The target is a pyridoxamine 5'-phosphate oxidase family protein from Acidimicrobiia.

Target sequence: MSKAVDLDQLATVIGEFPFAFLVSVAEDASPHVLSVLPRFESGTLVVDGVGRHTQANVGASGRATLVWPPTDPADFSLIVDGAATCVGSTLRIEPTSGIYHRPAVDADGTRTGSDCAPISSPTP

Starting nanobody (VHH), numbered sequentially along the chain: EVQLLESGGGLVQAGDSLRLSCAASGRTSSIKTMGWFRQAPGKEREFVAAISWSGGSTYYADSVKGRFTISRDNAKNTVYLQMNSLKPEDTAIYYCAASPSSRLRLLLNPELLDYWGQGTQVTVSS

A model of the two together, with the target as the first chain:
């Protein structure tokens, strides 16, 4: 059973991160990536002051992704995909999926894949 | 690997206090945060409290705030949960958990916890 993004958990955990990367994709599949300071407003992630490339990409695709990177490379990132709209230079993202992600390592420190979990309420 | 062993559970009366301990052993240098969860019969495992290894920052579930205190003894690699003013609704199996993440609030999601104890039963009679 798929789970919706837990917006209360998301609002709480993004406070642990100082910034995010915003990813938008042009019609030719070229990514545009920049550092942003997203804020949470009534279930929506908001990025102020986005430039023309982001506005154009979002206008065409209706999508954007935020990635909150860890300070420690072995720690979790947050990755949130969502439906996106721009009004002027203000970007709003309604989360549609979200995960925690880190590299998985064995006891010897060898990379073995990825650890992922949804940003969702725990199941019994 | 890391092993966690809870102790201190038991049967008490409403209003009593109880102190749980969680001793960590093995490769404990990788642990950055530890916490307590609980699971009552027929309910989801829920977050209770967490403490960071560095700086001693703490975070509590609203249902226990003001009544429970999490603490750490650095010399013993042990985390404690002091439970005061116990209520019948605190009845549960209490689990210790640990994570290499330094981000205390990630412990809200039990799927992110790397290491778990086997649990200790706390029963609070009215």
């Amino acid at each position: 059973m798929s789970k919706a993004v837990d917006l209360d958990q998301l609002a709480t955990v993004i406070g642990e991160f100082p910034f995010a990367f915003l990813v938008s994709v042009a019609e030719d599949a070229s990514p545009h990536v920049l550092s942003v300071l997203p804020r949470f407003e009534s279930g929506t992630l908001v990025v102020d002051g986005v430039g023309r490339h982001t506005q154009a990409n979002v206008g065409a695709s209706g999508r954007a992704t935020l990635v909150w990177p860890p300070t420690d490379p072995a720690d979790f990132s947050l990755i949130v995909d969502g439906a996106a709209t721009c009004v002027g230079s203000t970007l709003r993202i309604e989360p549609t999926s979200g995960i925690y992600h880190r590299p998985a390592v064995d006891a010897d420190g060898t990379r073995t894949g990825s650890d992922c979990a949804p940003i969702s309420s725990p199941t019994p | 690997e890391v092993q966690l062993l809870e102790s201190g559970g038991g049967l008490v009366q409403a209003g009593d206090s109880l102190r749980l301990s969680c001793a960590a052993s093995g490769r404990t240098s990788s642990i950055k945060t530890m916490g307590w969860f609980r699971q009552a019969p027929g309910k989801e495992r829920e977050f209770v409290a967490a403490i960071s290894w560095s700086g001693g920052s703490t975070y509590y579930a609203d249902s226990v705030k003001g009544r429970f205190t999490i603490s750490r003894d650095n010399a013993k690699n042990t985390v404690y949960l002091q439970m005061n003013s116990l209520k019948p609704e605190d009845t549960a199996i209490y689990y210790c958990a640990a994570s290499p993440s330094s981000r205390l609030r990630l412990l809200l999601n039990p799927e992110l916890l790397d290491y778990w104890g086997q649990g200790t039963q706390v029963t609070v009679s009215s």

All structures and binding effects described here are computed predictions, not experimental measurements.

## Mutant 1: R103L

R103L, in the binder's CDR3 loop, is predicted to impair binding relative to the starting design. The arginine forms a salt bridge with target D75, donates a hydrogen bond to the backbone of target E16 and rests against target E16, F17 and P70. Leucine can make neither polar interaction, which may explain why the mutant has no reliably modelled binding mode. R103 is kept.

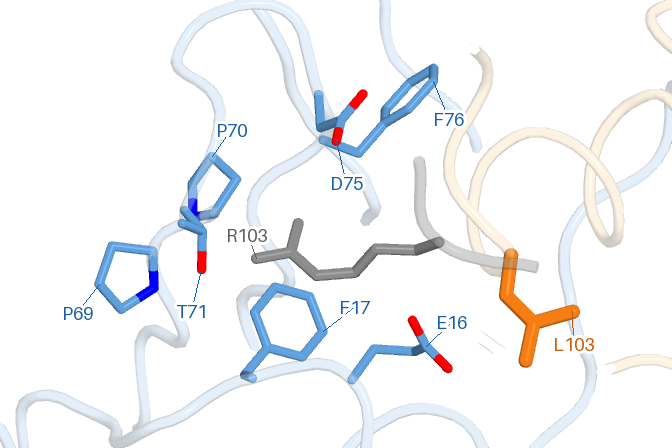
Binder edit R103L, with the old side chain in gray, the new one in orange and target residues, including E16, F17, P70 and D75, in blue. Here and below, any dashes link polar atoms that lie close in one sampled model; some don't hold up in repeat predictions, and the text doesn't count them.

## Mutant 2: R105T

The CDR3 mutant R105T is expected to be a weaker binder than the starting design. Binder R105 lies along the target helix at T12 and E16, engaging E16 through both a salt bridge and a backbone hydrogen bond. The mutant complex is too uncertain to interpret, but a short, β-branched threonine plausibly covers this surface less well. The edit is dropped.

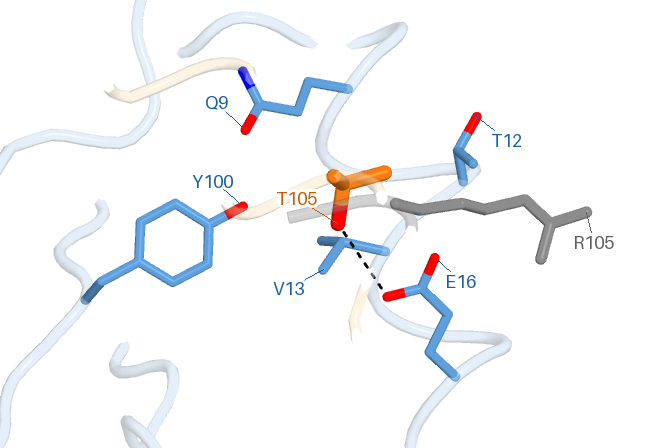
Binder edit R105T beside target Q9, T12, V13 and E16.

## Mutant 3: R105K/N109E

R105K/N109E, with both edits in CDR3, is predicted to bind more weakly than the starting design. Lysine preserves the positive charge next to target E16. Binder N109 touches target Y100 and hydrogen-bonds to target Q9 and the backbone of P118, and glutamate lacks its amide donor. With two edits and no dependable structure for the mutant, the loss cannot be assigned to either, and the pair is discarded.

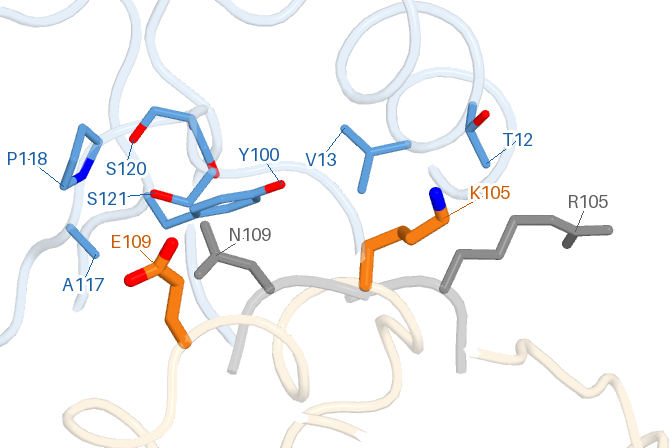
Binder edits R105K/N109E with target T12, V13, Y100 and P118.

## Mutant 4: L106Y

L106Y, in CDR3, is predicted to be damaging to the starting design. The leucine occupies a hydrophobic patch formed by target V13, F76 and Y100. Tyrosine brings a larger, rigid ring and a hydroxyl group, which the patch may not accommodate, although the mutant cannot be placed well enough to show this. Leucine stays.

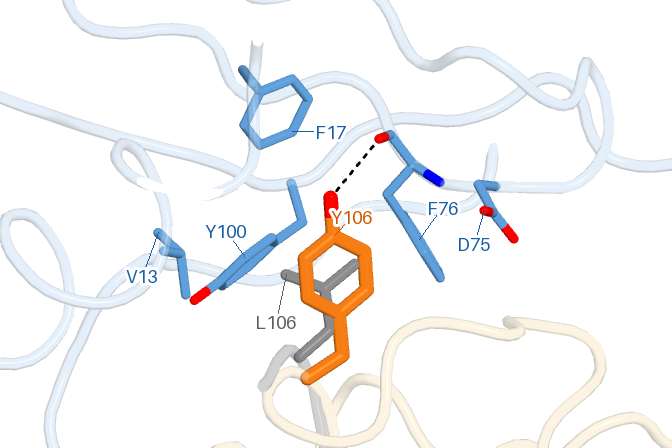
Binder edit L106Y among target V13, F17, F76 and Y100.

## Mutant 5: S101F

The CDR3 edit S101F is predicted to impair binding compared with the starting design. The serine hydrogen-bonds to D75 in a target loop. Phenylalanine removes the hydroxyl and puts a bulky nonpolar group near a carboxylate, probably a poor match. No trustworthy bound arrangement emerges, and S101 is retained.

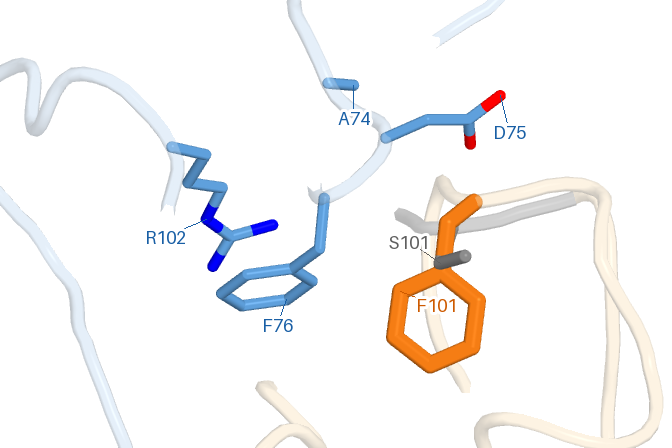
Binder edit S101F near target A74, D75, F76 and R102.

## Mutant 6: P100R/N109E

P100R/N109E, in CDR3, is expected to be a weaker binder than the starting design. Binder P100 only grazes target R102, whereas binder N109 hydrogen-bonds to target Q9 and the P118 backbone. The new contacts cannot be modelled reliably. N109E is shared with mutant 3 and so falls under suspicion, but this result does not separate the edits. The starting design remains in place.

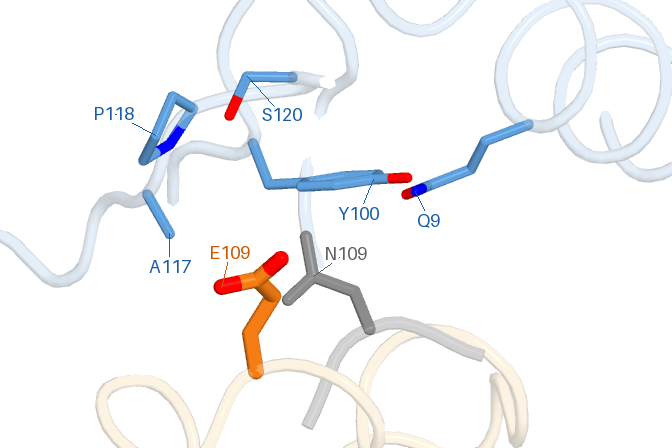
Binder edit N109E with target Q9, Y100, A117 and P118.

## Mutant 7: P100R

P100R alone is predicted to bind far more tightly than the starting design. Where proline made only marginal contact with target R102, arginine reaches target D115 and forms a salt bridge. This pairing appears to outweigh the nearby like charge of target R102. Elsewhere, binder N109 gains packing against target Q9, while binder K32 loses its salt bridge with target D72 and binder R103 its contact with target P70.

The contrast with mutant 6 identifies N109E as the harmful edit there. P100R is carried forward as the best design so far.

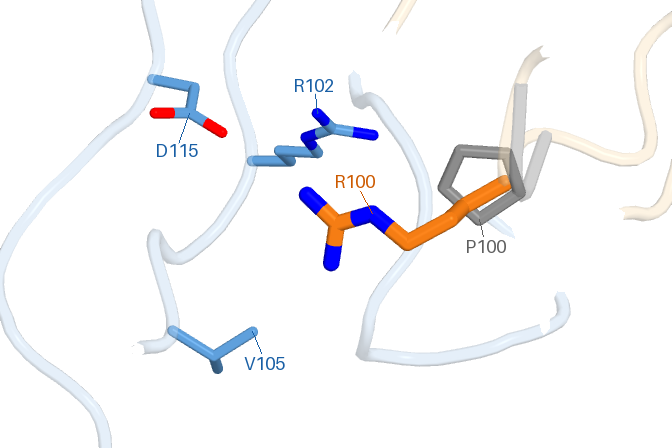
Binder edit P100R with target R102, V105 and D115.

## Mutant 8: R103L

On the P100R background, R103L is predicted to be severely damaging. Here binder R103 hydrogen-bonds to target T71 and the E16 backbone while lying against target E16 and F17. As in mutant 1, leucine leaves the complex poorly defined. The salt bridge from binder R100 evidently does not make a polar group at position 103 dispensable, and the edit is rejected.

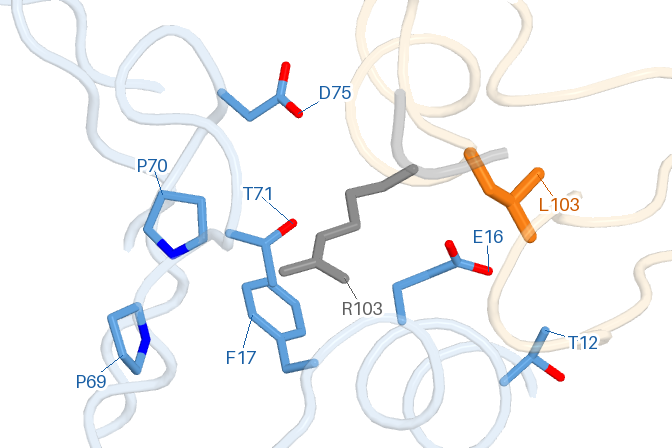
Binder edit R103L with target E16, F17, T71 and D75.

## Mutant 9: R105V/E111D

The CDR3 pair R105V/E111D is predicted to bind more weakly than the best design so far. Valine still contacts target T12 and E16 and adds V13, but the backbone hydrogen bond to E16 disappears. Binder E111 rests on target A117, whereas the shorter aspartate only brushes A117 and P118. Either loss could be responsible, and neither edit is kept.

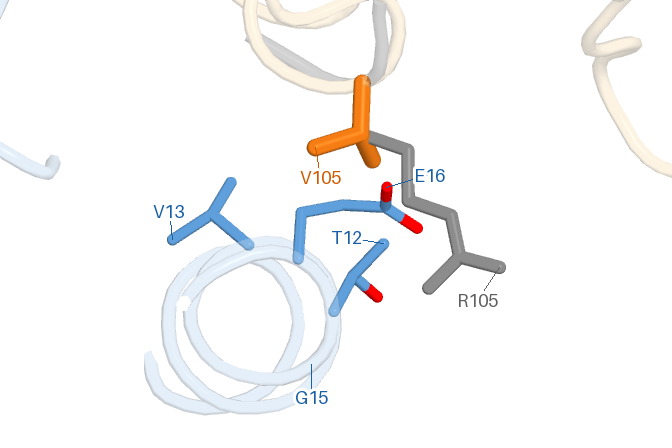
Binder edit R105V against target T12, V13, G15 and E16.

## Mutant 10: R27Q

R27Q, in CDR1, is predicted to be tolerated, leaving binding about the same as in the best design so far. The arginine hydrogen-bonds to the backbone of target A107, and glutamine makes no persistent target contact. Binder S102 meanwhile gains a hydrogen bond to target D75. Either the CDR1 contact contributes little or the changes offset each other. The edit is not carried forward.

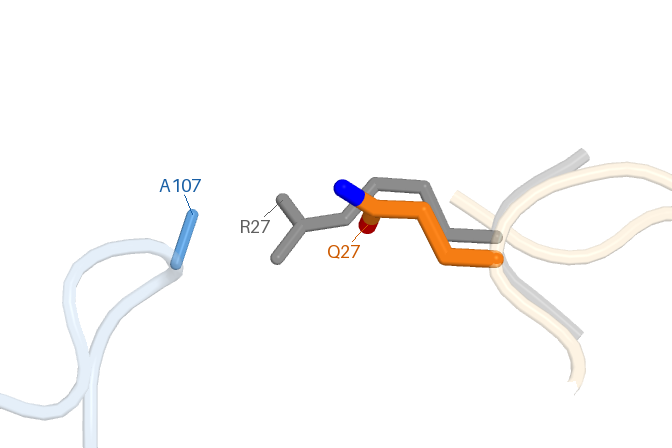
Binder edit R27Q and target A107.

## Mutant 11: L106D

L106D is expected to be a much weaker binder than the best design so far. It puts a carboxylate where leucine meets target V13, F76 and Y100. Stripping water from a charge in such nonpolar surroundings is costly, and aspartate also offers less surface for packing. This explanation rests on general chemistry, since no credible complex is obtained. L106 is retained.

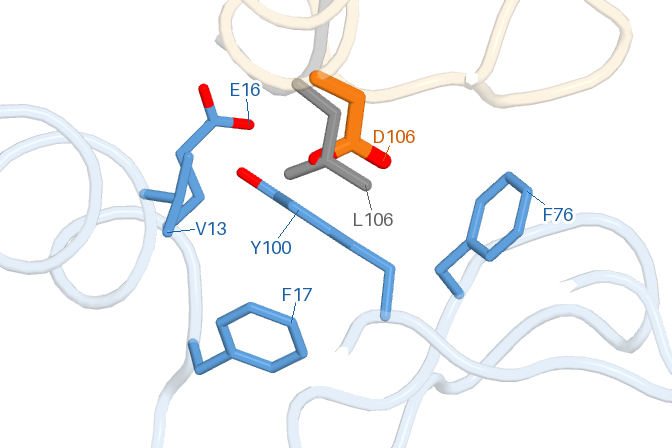
Binder edit L106D with target V13, F17, F76 and Y100.

## Mutant 12: R103K/R105K

R103K/R105K is predicted to improve binding over the best design so far. Binder K103 keeps the hydrogen bond to the target E16 backbone and the packing against E16 and F17, giving up the bond to target T71. Binder K105 preserves the contacts with target T12 and E16, including the backbone hydrogen bond. In addition, binder S102 gains a hydrogen bond to target D75.

Lysine retains positive charge and much of arginine's reach, and its smaller tip may let the loop settle more comfortably. The S102 bond is an incomplete explanation, because it also appears in mutant 10 without a net benefit. Neither lysine can be credited alone, and the best design so far becomes P100R/R103K/R105K.

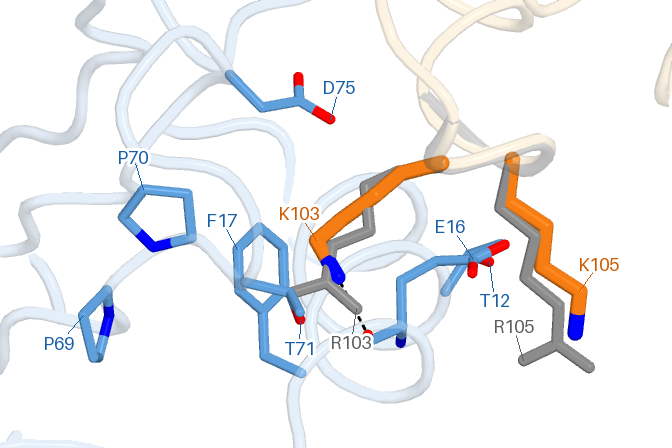
Binder edits R103K/R105K with target T12, E16, F17, T71 and D75.

## Mutant 13: K103M

K103M is predicted to impair binding greatly relative to the best design so far. Methionine lies against target F17 and D75 but loses the packing and the hydrogen bond that lysine makes with target E16. A restored salt bridge between binder K32 and target D72 does not compensate. Because methionine is also long and flexible, the result suggests that position 103 needs a charged hydrogen-bond donor. K103 stays.

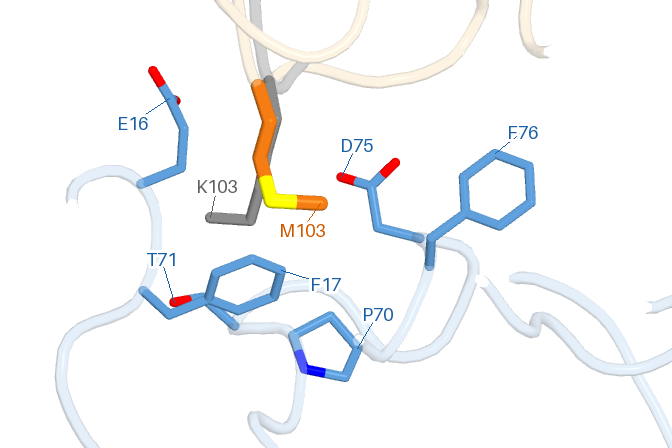
Binder edit K103M near target E16, F17 and D75.

## Mutant 14: S101N/L106F

S101N/L106F is predicted to bind far more weakly than the best design so far. Asparagine touches target D75 and F76, but trades serine's hydrogen bond to D75 for one to the F76 backbone. Phenylalanine keeps leucine's contacts with target V13, F76 and Y100 and extends to E16 and F17.

Binder K103 loses its hold on the target E16 backbone and on F17, and binder L108 leaves target Q9, although binder K32 regains its salt bridge with target D72. The larger side chains may be displacing their neighbours. Their separate effects are unresolved, and both are discarded.

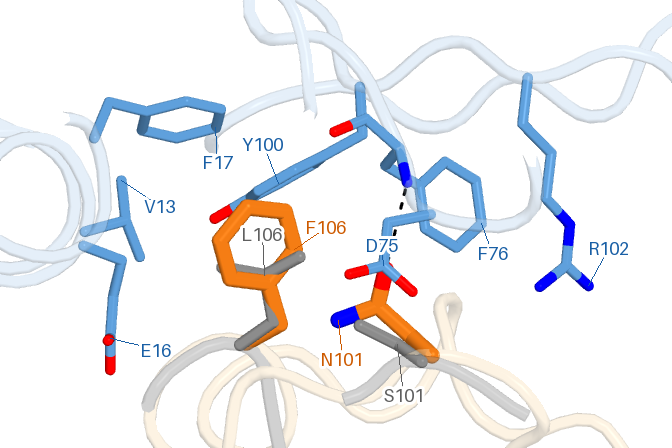
Binder edits S101N/L106F with target V13, E16, F17, D75, F76 and Y100.

## Mutant 15: R27N/L106F

R27N/L106F is expected to be a weaker binder than the best design so far. Asparagine gives up what is now a glancing contact with target A107. Phenylalanine adds target F17 to leucine's contacts, but binder R100 loses its salt bridge with target D115, and binder S102 its hydrogen bonds to target D75. Since R27Q is tolerated, L106F is the likelier cause, though it is not tested alone. Neither edit is adopted.

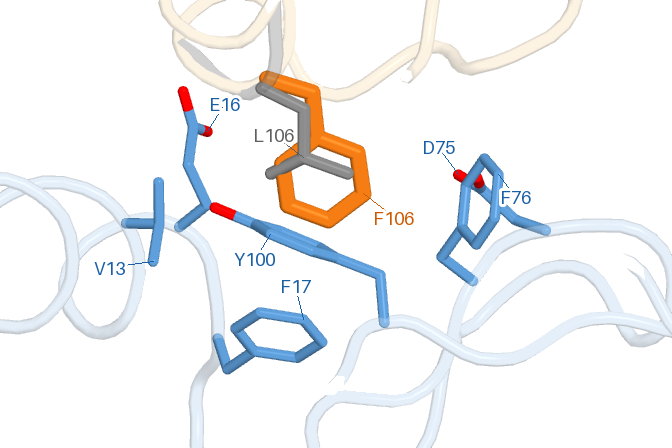
Binder edit L106F among target V13, F17, F76 and Y100.

## Mutant 16: N109L/D114W

The CDR3 pair N109L/D114W is predicted to be highly damaging to the best design so far. A leucine side chain cannot reproduce the hydrogen bonds from binder N109 to target Q9 and the P118 backbone, and tryptophan cannot replace the salt bridge from binder D114 to target R102. The mutant's placement on the target is unresolved, and either edit or both may be responsible. The pair is dropped.

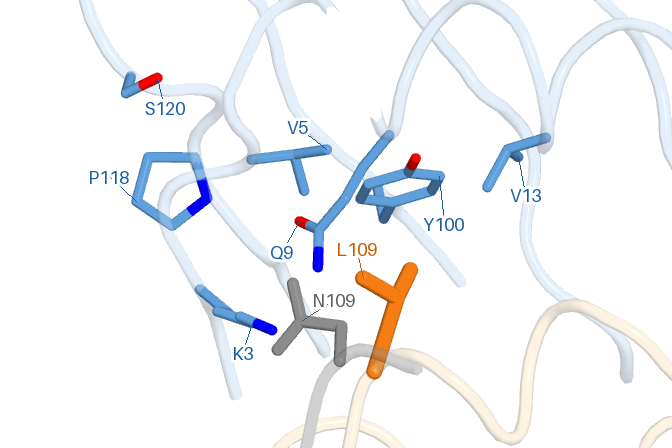
Binder edit N109L with target Q9, Y100, P118 and S120.

## Mutant 17: L106P

L106P is predicted to bind much more weakly than the best design so far. Proline still meets target V13 and Y100 but no longer reaches F76. Its ring also restricts the backbone and may reshape CDR3. Binder L104 gains a backbone hydrogen bond to target E16, which is not enough to compensate, so leucine is kept.

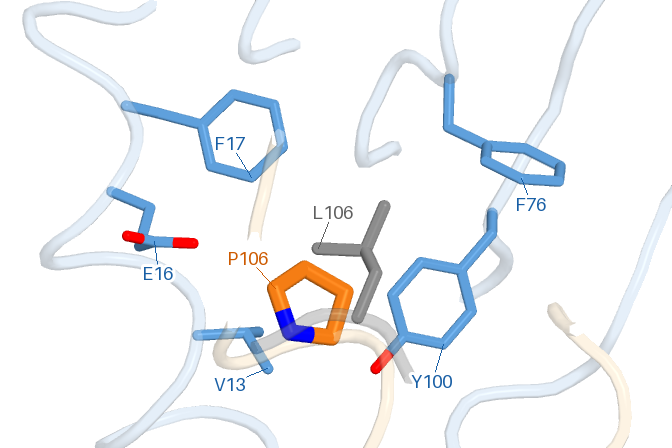
Binder edit L106P with target V13, E16, F76 and Y100.

## Final design

The best design overall is P100R/R103K/R105K. It is expected to be a far stronger binder than the starting nanobody, and its interface is modelled with confidence.

Final sequence: EVQLLESGGGLVQAGDSLRLSCAASGRTSSIKTMGWFRQAPGKEREFVAAISWSGGSTYYADSVKGRFTISRDNAKNTVYLQMNSLKPEDTAIYYCAASRSSKLKLLLNPELLDYWGQGTQVTVSS

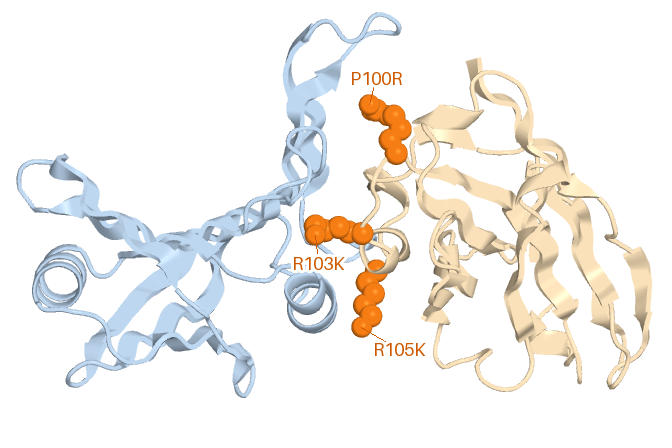
The whole final complex, with the target in pale blue, the binder in pale orange and the side chains changed by P100R/R103K/R105K as orange spheres.

## What the predictions favor

CDR3 carries nearly all of the modelled interface. At its hydrophobic centre, binder L106 and L112 share target F76 and Y100, with L106 also reaching V13. The predictions favor leucine at 106: every mutant with an aromatic ring, an acid or a proline there fares worse, even when the new side chain touches more of the target.

Around this centre they favor long, positively charged side chains. Arginine at binder position 100 reaches target D115 and gives the clearest gain from a single edit. Position 103 suits a cationic donor for the target E16 backbone, and position 105 a long side chain along target T12 and E16, with lysine at both preferred to arginine at both.

The favored design also keeps small polar serines at binder 101 and 102 beside target D75, an amide at 109 for target Q9 and P118, and an acid at 114 opposite target R102, although 102 is never edited and 114 only within a pair. Binder position 27 appears to matter little. The predictions argue against nonpolar residues at 103, short branched ones at 105, added bulk at 101 and a negative charge at 109.